The target is a porin from Mycobacteriaceae, or possibly one domain of it, with the sequence: MGLPNATHQASATAVKNIGAYISLHTDAGSTQITGSDEAAGITRKQTTWNAGAWNSGLGRFVYTGSEVNIPVAAGTIKGGGIWSAVSSGTFAGSDRFAGGDVIVAGTNGSIDVTPTVMG

The starting design is a 93-residue minibinder with the sequence: SDPATRATMLAALRAHLRAAANDDDDDDPYPFDDDDPAAQALGEALLAIVSGGGGDVEPPKLTANSSWSPEQQERVREFVELLRSWRLVFTVR

Predicted complex (target, then binder):
Amino acid sequence: MGLPNATHQASATAVKNIGAYISLHTDAGSTQITGSDEAAGITRKQTTWNAGAWNSGLGRFVYTGSEVNIPVAAGTIKGGGIWSAVSSGTFAGSDRFAGGDVIVAGTNGSIDVTPTVMG
Amino acid sequence: SDPATRATMLAALRAHLRAAANDDDDDDPYPFDDDDPAAQALGEALLAIVSGGGGDVEPPKLTANSSWSPEQQERVREFVELLRSWRLVFTVR
Repeated sequence: MGLPNATHQASATAVKNIGAYISLHTDAGSTQITGSDEAAGITRKQTTWNAGAWNSGLGRFVYTGSEVNIPVAAGTIKGGGIWSAVSSGTFAGSDRFAGGDVIVAGTNGSIDVTPTVMG
Repeated sequence: SDPATRATMLAALRAHLRAAANDDDDDDPYPFDDDDPAAQALGEALLAIVSGGGGDVEPPKLTANSSWSPEQQERVREFVELLRSWRLVFTVR
């Protein structure tokens, strides 16, 4: 039993309205209530959410944010997160990267990440 | 936080409850006026559920108006479970 499309949209809208600042996380798959696994030394980058659209293949309403480039030290980054502000703020949540962990090598590494919120 | 989103969620719950009733029950009480504090509290609880799970909102807590029948409470529980299915996805190049 599914929900009407308007409800899916309302759910996705509530979540994307929490914030647009994208972070990187080192453990993203554990209990991620506070975002305490945010990678040290990064600066969160602000995405711009699109207008949103129904995705019939997924059966969900989807907001996609613009890709952001986040400089990060060498190491393993496991996922992304969303915050309400560039520093401090409200943690909206995190999850593992869809394609698996990213290993950053070298001294000038960065990750290009695109966030999506689905309801 | 977002009054328009809250109103849409409450309208969707209202429709969900009515669909379960199948129009056979003319006595199906709609428990809310828009100004009812219980409706406001319920809307805030629904927003908390979708906003990253702030607090553990159980279906009994969502029945701020105790006049709901057990069937209505089950429909609310079902609605809450569907709302908790939202996802975040992060794609890397």

The site spans three kinds of target surface: a helical face running from A6 to I18, strands that include G80 to I82, A92 to D95 and I111 to G119, and loops bearing L3, P4, I33, T90 and F97. All structures here, and the effects of all substitutions, are computed rather than measured. Each design is made from, and compared with, the best so far, called the incumbent. Substitutions always refer to the binder.

## Design 1: positions 5, 89 and 90

Predicted affinity after T5D/V89A/F90Y stands below that of the starting design. The substitutions add a negative charge to the binder's first helix and, on its strand, shorten one side chain and add a hydroxyl to another. Neither sequence can be placed reliably on the target, so no contact explains the decline.

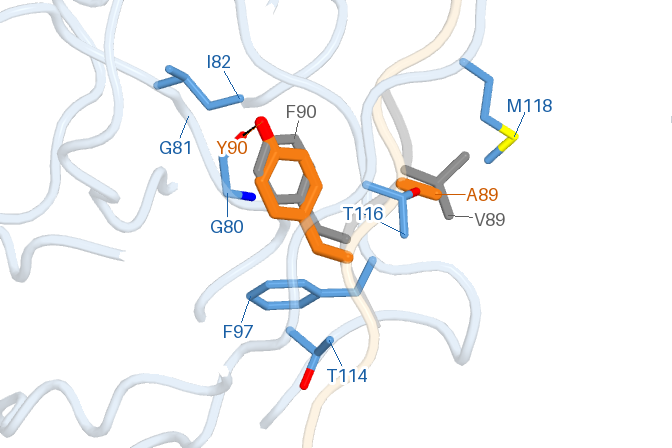
F90Y and V89A near target G80, F97 and T116, with old side chains in gray, new ones in orange and target residues in blue. Here and below, any dashes link polar atoms that lie close in one sampled model; the text goes by what most predictions agree on, which may be fewer bonds.

## Design 2: positions 87 and 90

With R87A/F90T, modelled binding to the target goes down. The binder's strand gives up a positive charge and an aromatic ring, though threonine generally suits a strand. The binding geometry is again uncertain, leaving the cause open, and the starting design remains the incumbent.

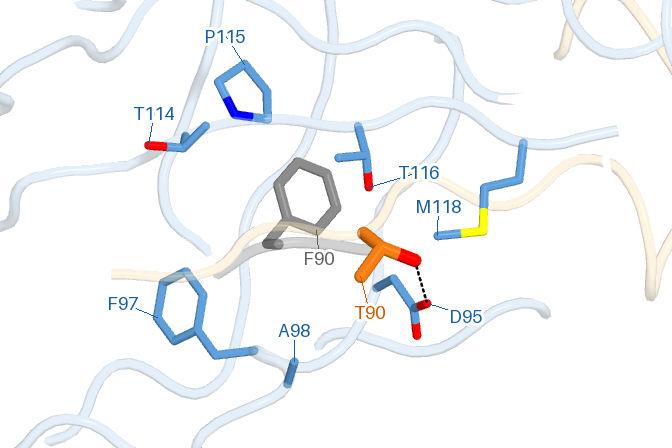
F90T near target D95, F97 and P115.

## Design 3: positions 30 and 53

After Y30R/G53Q, the binder shows a predicted gain in affinity over the incumbent. It now has a defined place on the target, yet neither new loop residue makes a persistent contact. The effect may be indirect, since replacing glycine restricts a loop's flexibility, but the contacts do not explain it. Both substitutions are carried forward.

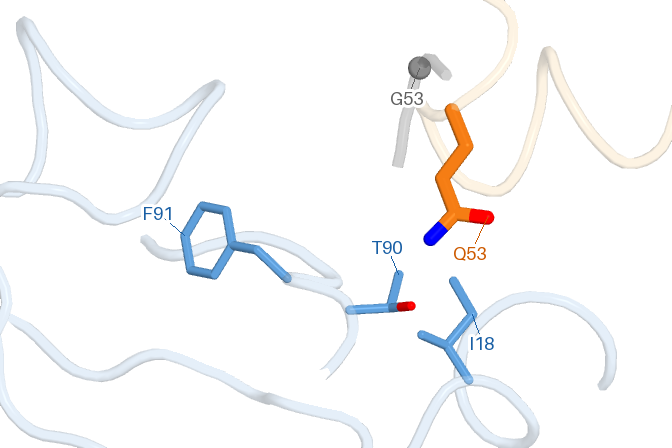
G53Q near target I18, T90 and F91, with the earlier binder superimposed on the variant's pose.

## Design 4: positions 83 and 90

Computed affinity following L83I/F90L turns out essentially unchanged. In the binder's third helix, I83 lies against target S11 as leucine did. On the strand, binder F90 fills a pocket lined by target G80, G81, I82, S94, D95, F97, V113 and P115. Leucine still reaches G80, F97, V113 and P115, and keeps the backbone hydrogen bond to target A98.

A smaller hydrophobic residue thus seems tolerable, although there may be compensation: binder W86 gains contact with target A92, and binder R87 is no longer close to the like charge of target R60. The incumbent is kept.

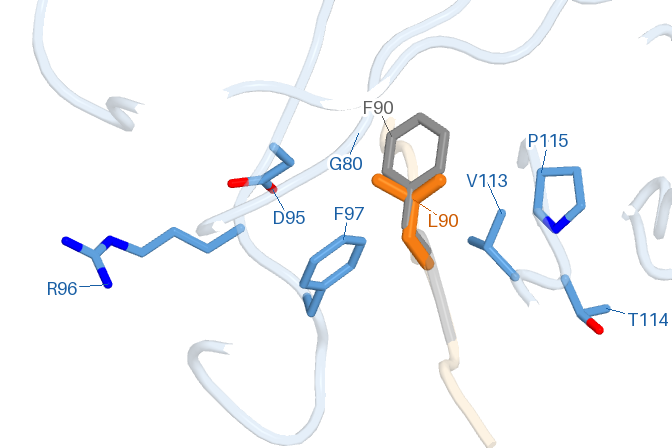
F90L among target G80, F97, V113 and P115.

## Design 5: positions 85, 88 and 90

The S85W/L88S/F90M variant shows reduced binding in the prediction and cannot be placed with confidence. In the incumbent, binder S85 hydrogen-bonds through the backbone to target R60, while binder L88 rests on target G93 and V117. Serine at 88 removes nonpolar surface, methionine replaces the rigid ring in the pocket, and tryptophan adds bulk at 85. Any of these could contribute, and none is kept.

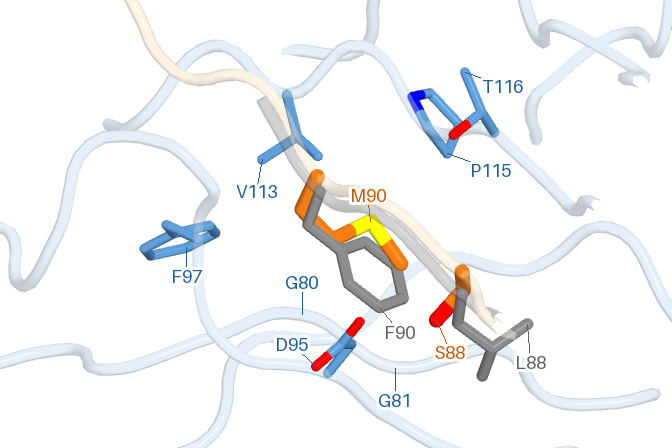
F90M and L88S near target G80, F97, P115 and T116.

## Design 6: positions 9, 12 and 47

For M9I/A12L/L47S, predicted affinity is diminished, and the pose becomes uncertain. Binder M9 and A12 had met the target helix at A14 and T7, with binder L47 grazing A14. Branched or larger side chains may fit poorly between the helices, and serine at 47 may weaken the binder's own hydrophobic packing.

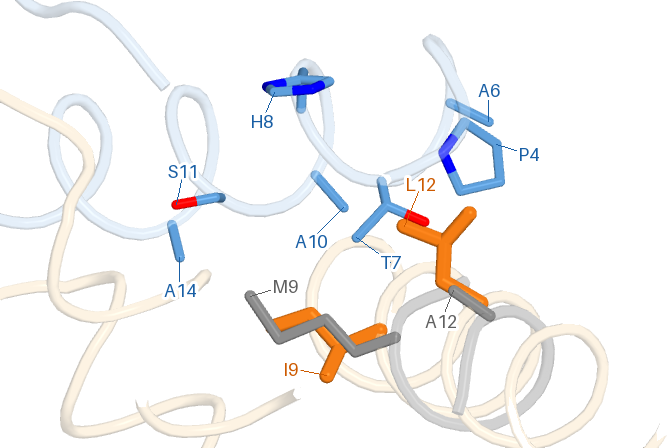
A12L and M9I near target T7, A10 and A14, with the variant superimposed on the earlier design's pose.

## Design 7: positions 85 and 88

Modelled affinity after S85A/L88E stands far below the incumbent's, and no reliable pose remains. Glutamate puts a charge where leucine covered target G93 and V117, neither of which can neutralize it. Together with design 5, this suggests that binder position 88 needs a nonpolar residue, though both designs also replace the serine beside target R60.

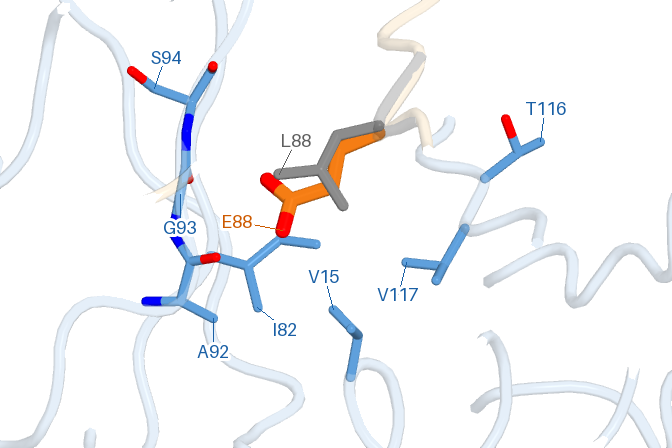
L88E near target I82, G93 and V117.

## Design 8: positions 2, 86 and 91

With D2R/W86T/T91L, expected binding goes down and the binder's placement is lost. The substitutions reverse a charge lying at the edge of target N17, remove a ring that touched target V15, and alter a residue whose backbone pairs with target T114. Leucine can make the same backbone bond but favors strands less than threonine does. The individual effects cannot be separated.

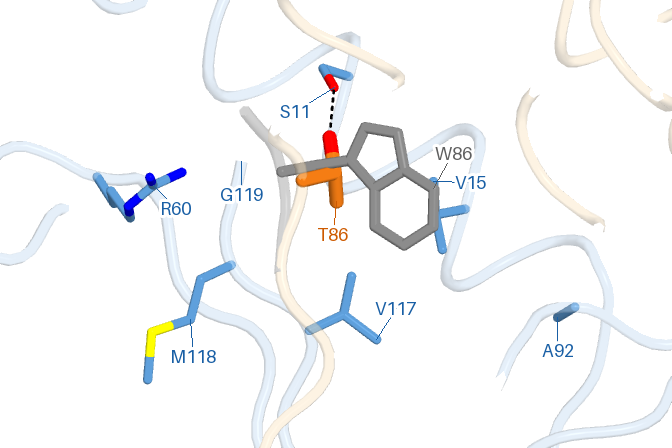
W86T near target S11, V15 and R60.

## Design 9: positions 8, 12 and 89

After T8P/A12R/V89A, the binder shows a predicted loss in affinity, again without a dependable pose. Binder T8 and A12 had contacted target A10 and T7, and binder V89 had paired with the backbone of target T116 while leaning on M118. Proline plausibly disrupts the first helix, arginine may crowd its contact face, and alanine offers M118 less surface.

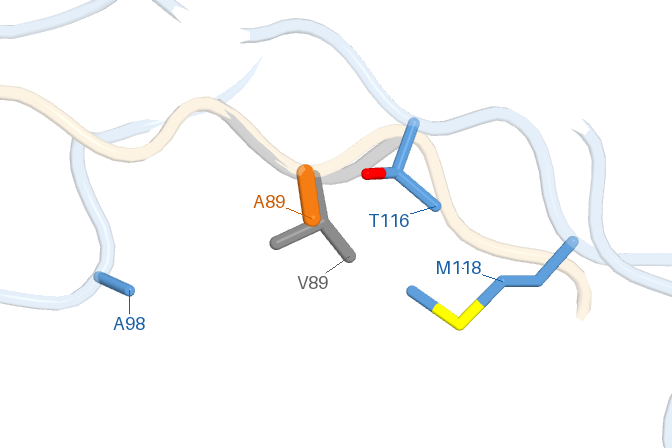
V89A near target A98, T116 and M118.

## Design 10: positions 17, 51 and 86

Computed affinity following L17M/S51A/W86S turns out far higher, and the binder shifts on the target. In the binder's second helix, position 51 moves from the fringe of target I18 to light contact with target Q32, I33, F91, A92 and G93, a largely nonpolar patch that should suit alanine. Binder S86 only brushes target V15, against which tryptophan had packed, along with R60 and M118. Binder position 17 makes no lasting contact before or after.

Elsewhere, binder D2 gains hydrogen bonds to target T90, while the first helix gives up contacts with target T7, A10 and A14. The benefit may come from this reseating rather than from any one side chain. All three substitutions enter the incumbent.

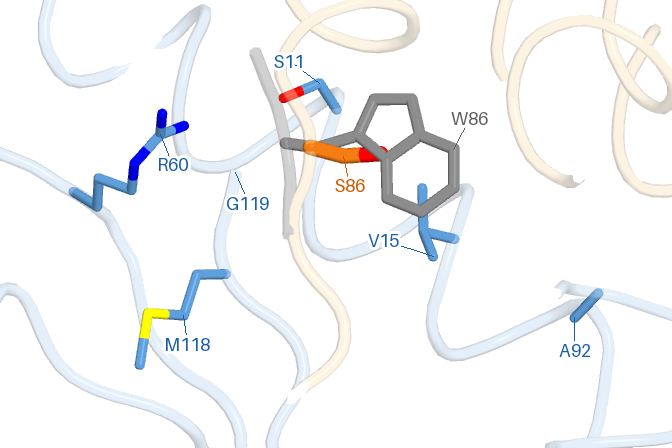
W86S near target V15, R60 and M118.

## Design 11: positions 2 and 8

The D2S/T8I variant shows greatly reduced binding in the model and is set aside. Binder I8 packs against target A14 and N17, where threonine only skimmed N17. Binder S2, however, loses both hydrogen bonds that aspartate made to target T90, and neighboring binder S1 loses its contact there too. A loosened N-terminus is the likelier cause, as serine is shorter and lacks the carboxylate.

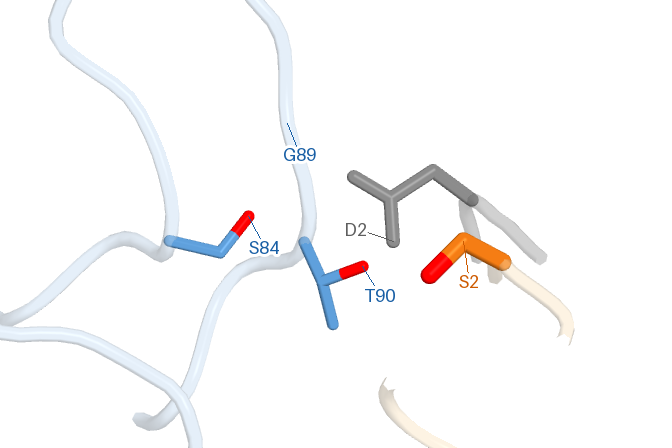
D2S near target S84, G89 and T90.

## Design 12: positions 16, 82 and 89

For H16Y/L82M/V89F, predicted affinity is sharply diminished, with no well-defined complex. Binder L82 had nestled among target M1, L3, T7, H8 and S11, and binder H16 also lay against T7. Methionine is more flexible than leucine and may fill that niche less well, while larger rings at 16 and 89 may crowd target T7 and M118.

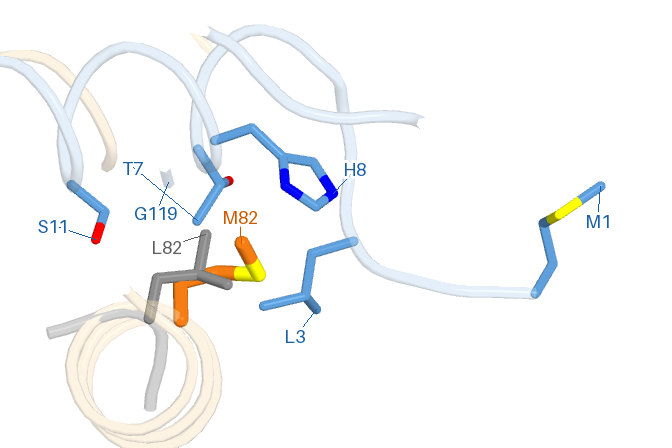
L82M among target M1, L3, T7, H8 and S11.

## Design 13: positions 5, 8 and 20

Modelled affinity after T5A/T8I/A20V stands above the incumbent's. All three substitutions lie in the first helix. Binder I8 again covers target A14 and N17, and binder V20 reaches target P4, where alanine had no stable contact. Binder A5 gives up threonine's packing against target I18 and only grazes T90. Binder H16 gains a hydrogen bond to target T7, and binder D2 keeps one of its two to T90.

Added nonpolar contact at both ends of the helix plausibly accounts for the gain, and all three substitutions are adopted. Since T8I appears in both designs, the result also points toward D2S as the liability in design 11.

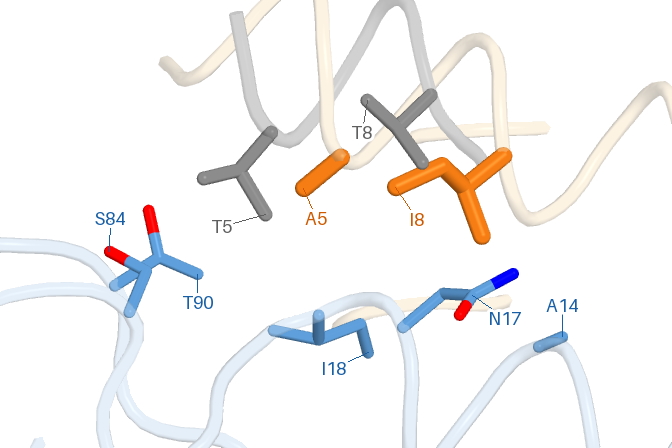
T8I and T5A near target A14, N17, I18 and T90.

## Design 14: positions 2, 78 and 90

With D2H/E78Y/F90N, predicted binding goes down steeply and the pose is no longer reliable. Three contacts change at once: binder D2 with target T90, binder E78 with target L3, and binder F90 with its pocket. Burying a polar amide beside target F97, V113 and P115 is probably costly, though losing the aspartate may matter as well.

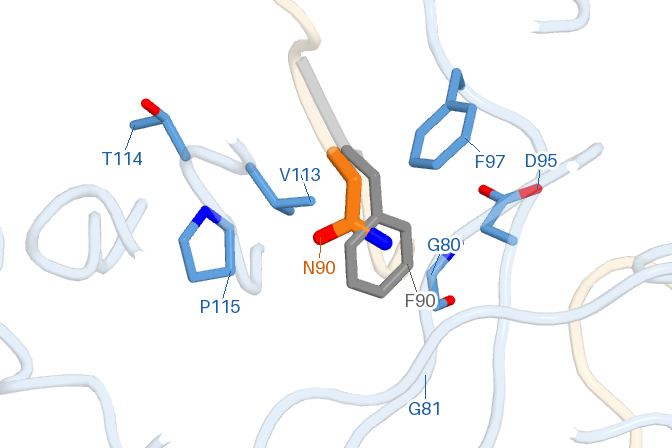
F90N among target G80, F97, V113 and P115.

## Design 15: positions 8 and 20

After I8Q/V20P, the binder shows a computed loss in affinity. Glutamine leaves target A14 and only skirts N17 and I18, while proline loses target P4 and may distort the helix. The hydrogen bond between binder H16 and target T7 also disappears. These losses support the inference that nonpolar side chains at 8 and 20 help seat the helix.

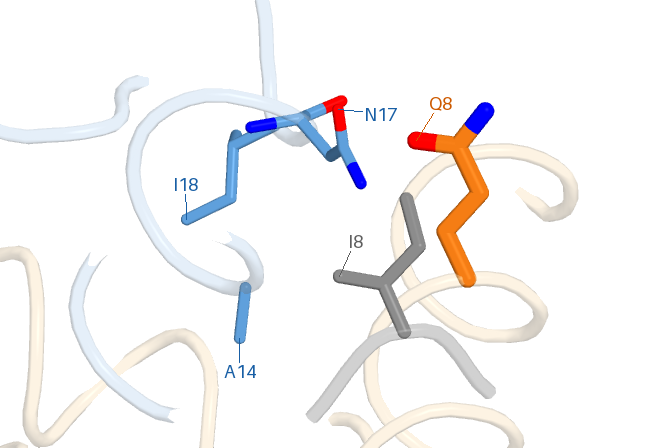
I8Q near target A14, N17 and I18.

## Design 16: positions 2, 88 and 90

Expected affinity following D2Q/L88I/F90G turns out lower. Binder G90 keeps the backbone bond to target A98 but leaves the pocket empty, and binder Q2 loses the hydrogen bond to target T90. Binder I88 retains target I82 and G93, trading S94 and V117 for V15. The binder still docks, perhaps held by strand pairing, but a new salt bridge from binder R87 to target D95 does not appear to repay the losses.

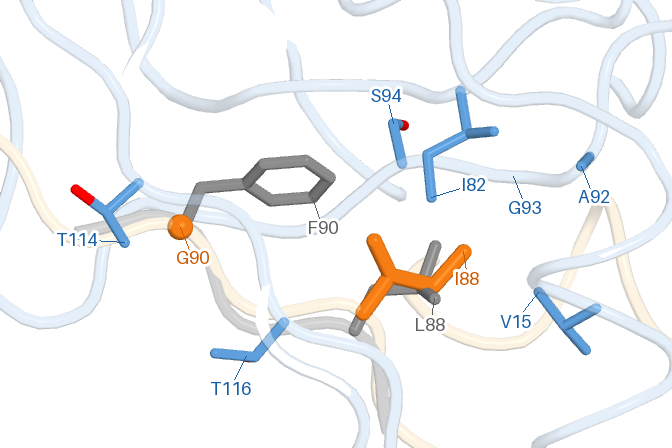
F90G and L88I near target V15, I82, G93 and S94.

## Design 17: positions 12, 53 and 86

The A12F/Q53R/S86L variant shows much weaker predicted binding and has no trustworthy pose. Leucine cannot reproduce the side-chain hydrogen bond available between binder S86 and target S11, and arginine adds charge where binder Q53 grazed target A92. Phenylalanine may be too large where alanine met target A10. Leucine and arginine at binder position 12 also accompanied lost poses, though never as single substitutions.

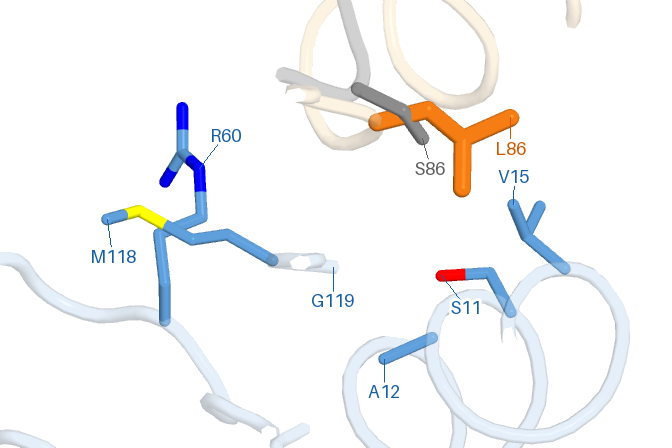
S86L near target S11, V15 and R60.

## Design 18: positions 53 and 86

For Q53G/S86R, modelled affinity is roughly retained, and the incumbent stays. Binder G53 loses a marginal contact with target A92. Binder R86 gives up the hydrogen bond to target S11 and lightly touches target R60, A92, G93 and M118. Neither that bond nor the glutamine seems essential in this background, which makes A12F a stronger suspect in design 17.

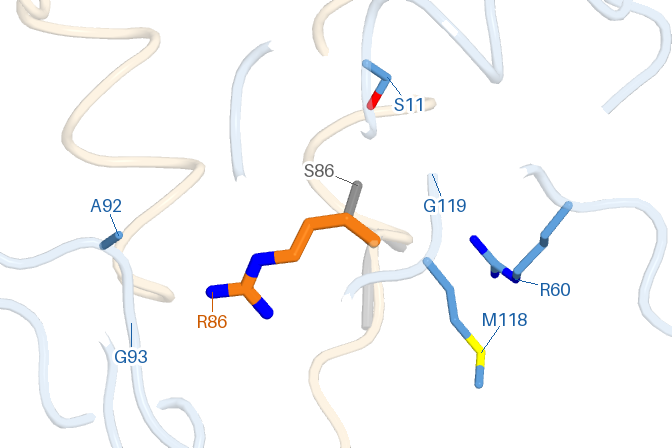
S86R near target S11, R60, A92 and M118.

## Design 19: positions 8 and 85

Predicted affinity after I8K/S85A stands far below the incumbent's. Binder K8 hydrogen-bonds to the backbone of target N17 but no longer covers A14. Binder A85 keeps the backbone bond to target R60 and loses the one made by the serine hydroxyl. Either loss could be responsible, since a polar residue at 8 and alanine at 85 each appeared in an earlier decline.

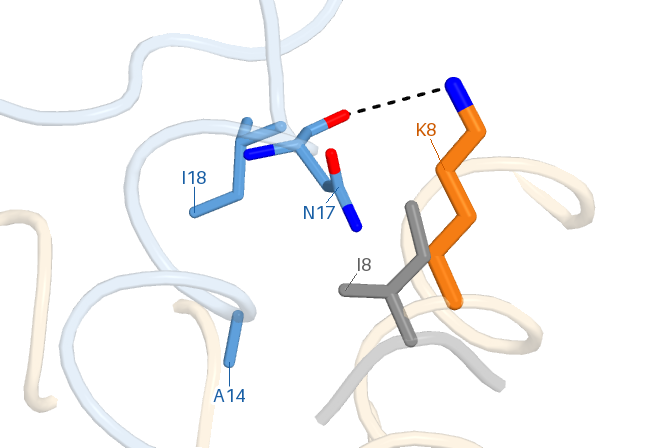
I8K near target A14, N17 and I18.

## What the target wants

The best design overall is design 13, which combines Y30R/G53Q, L17M/S51A/W86S and T5A/T8I/A20V. It has a confidently modelled interface and is predicted to bind far better than the starting design. Its sequence is: SDPAARAIMLAALRAHMRAVANDDDDDDPRPFDDDDPAAQALGEALLAIVAGQGGDVEPPKLTANSSWSPEQQERVREFVELLRSSRLVFTVR

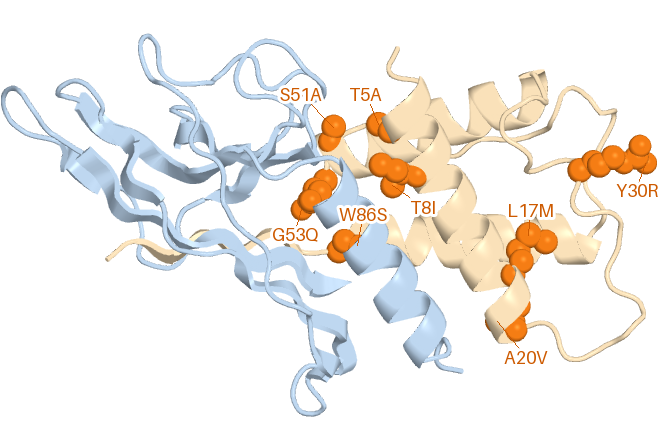
The final complex, with the target in pale blue, the binder in pale orange and side chains that differ from the start as orange spheres.

The predictions favor a binder strand that pairs with the target's, through backbone bonds from binder R87, V89, T91 and R93 to target M118, T116, T114 and D112. Binder position 90 suits phenylalanine, or possibly leucine, in the pocket by target F97, and position 88 suits leucine against target I82 and V117. Binder V92 adds nonpolar packing and R93 forms salt bridges with target E67 and D112, though neither position was varied.

Along the target helix and its adjoining loop, the models favor nonpolar binder residues: isoleucine at 8 over A14, a small alanine at 12, valine at 20 against P4, and leucine at 82 among L3, T7, H8 and S11. Alanine at binder position 51 suits target I33 and F91. The polar contacts worth keeping appear to be binder D2 with target T90 and binder S85 with target R60, whereas positions 53 and 86 allow some variation.

The predictions argue against polar or charged residues at binder positions 8 and 88, a polar residue or glycine at 90, bulk at 12, and proline in the first helix. Because every design changes several residues together, these preferences are inferences from recurring patterns.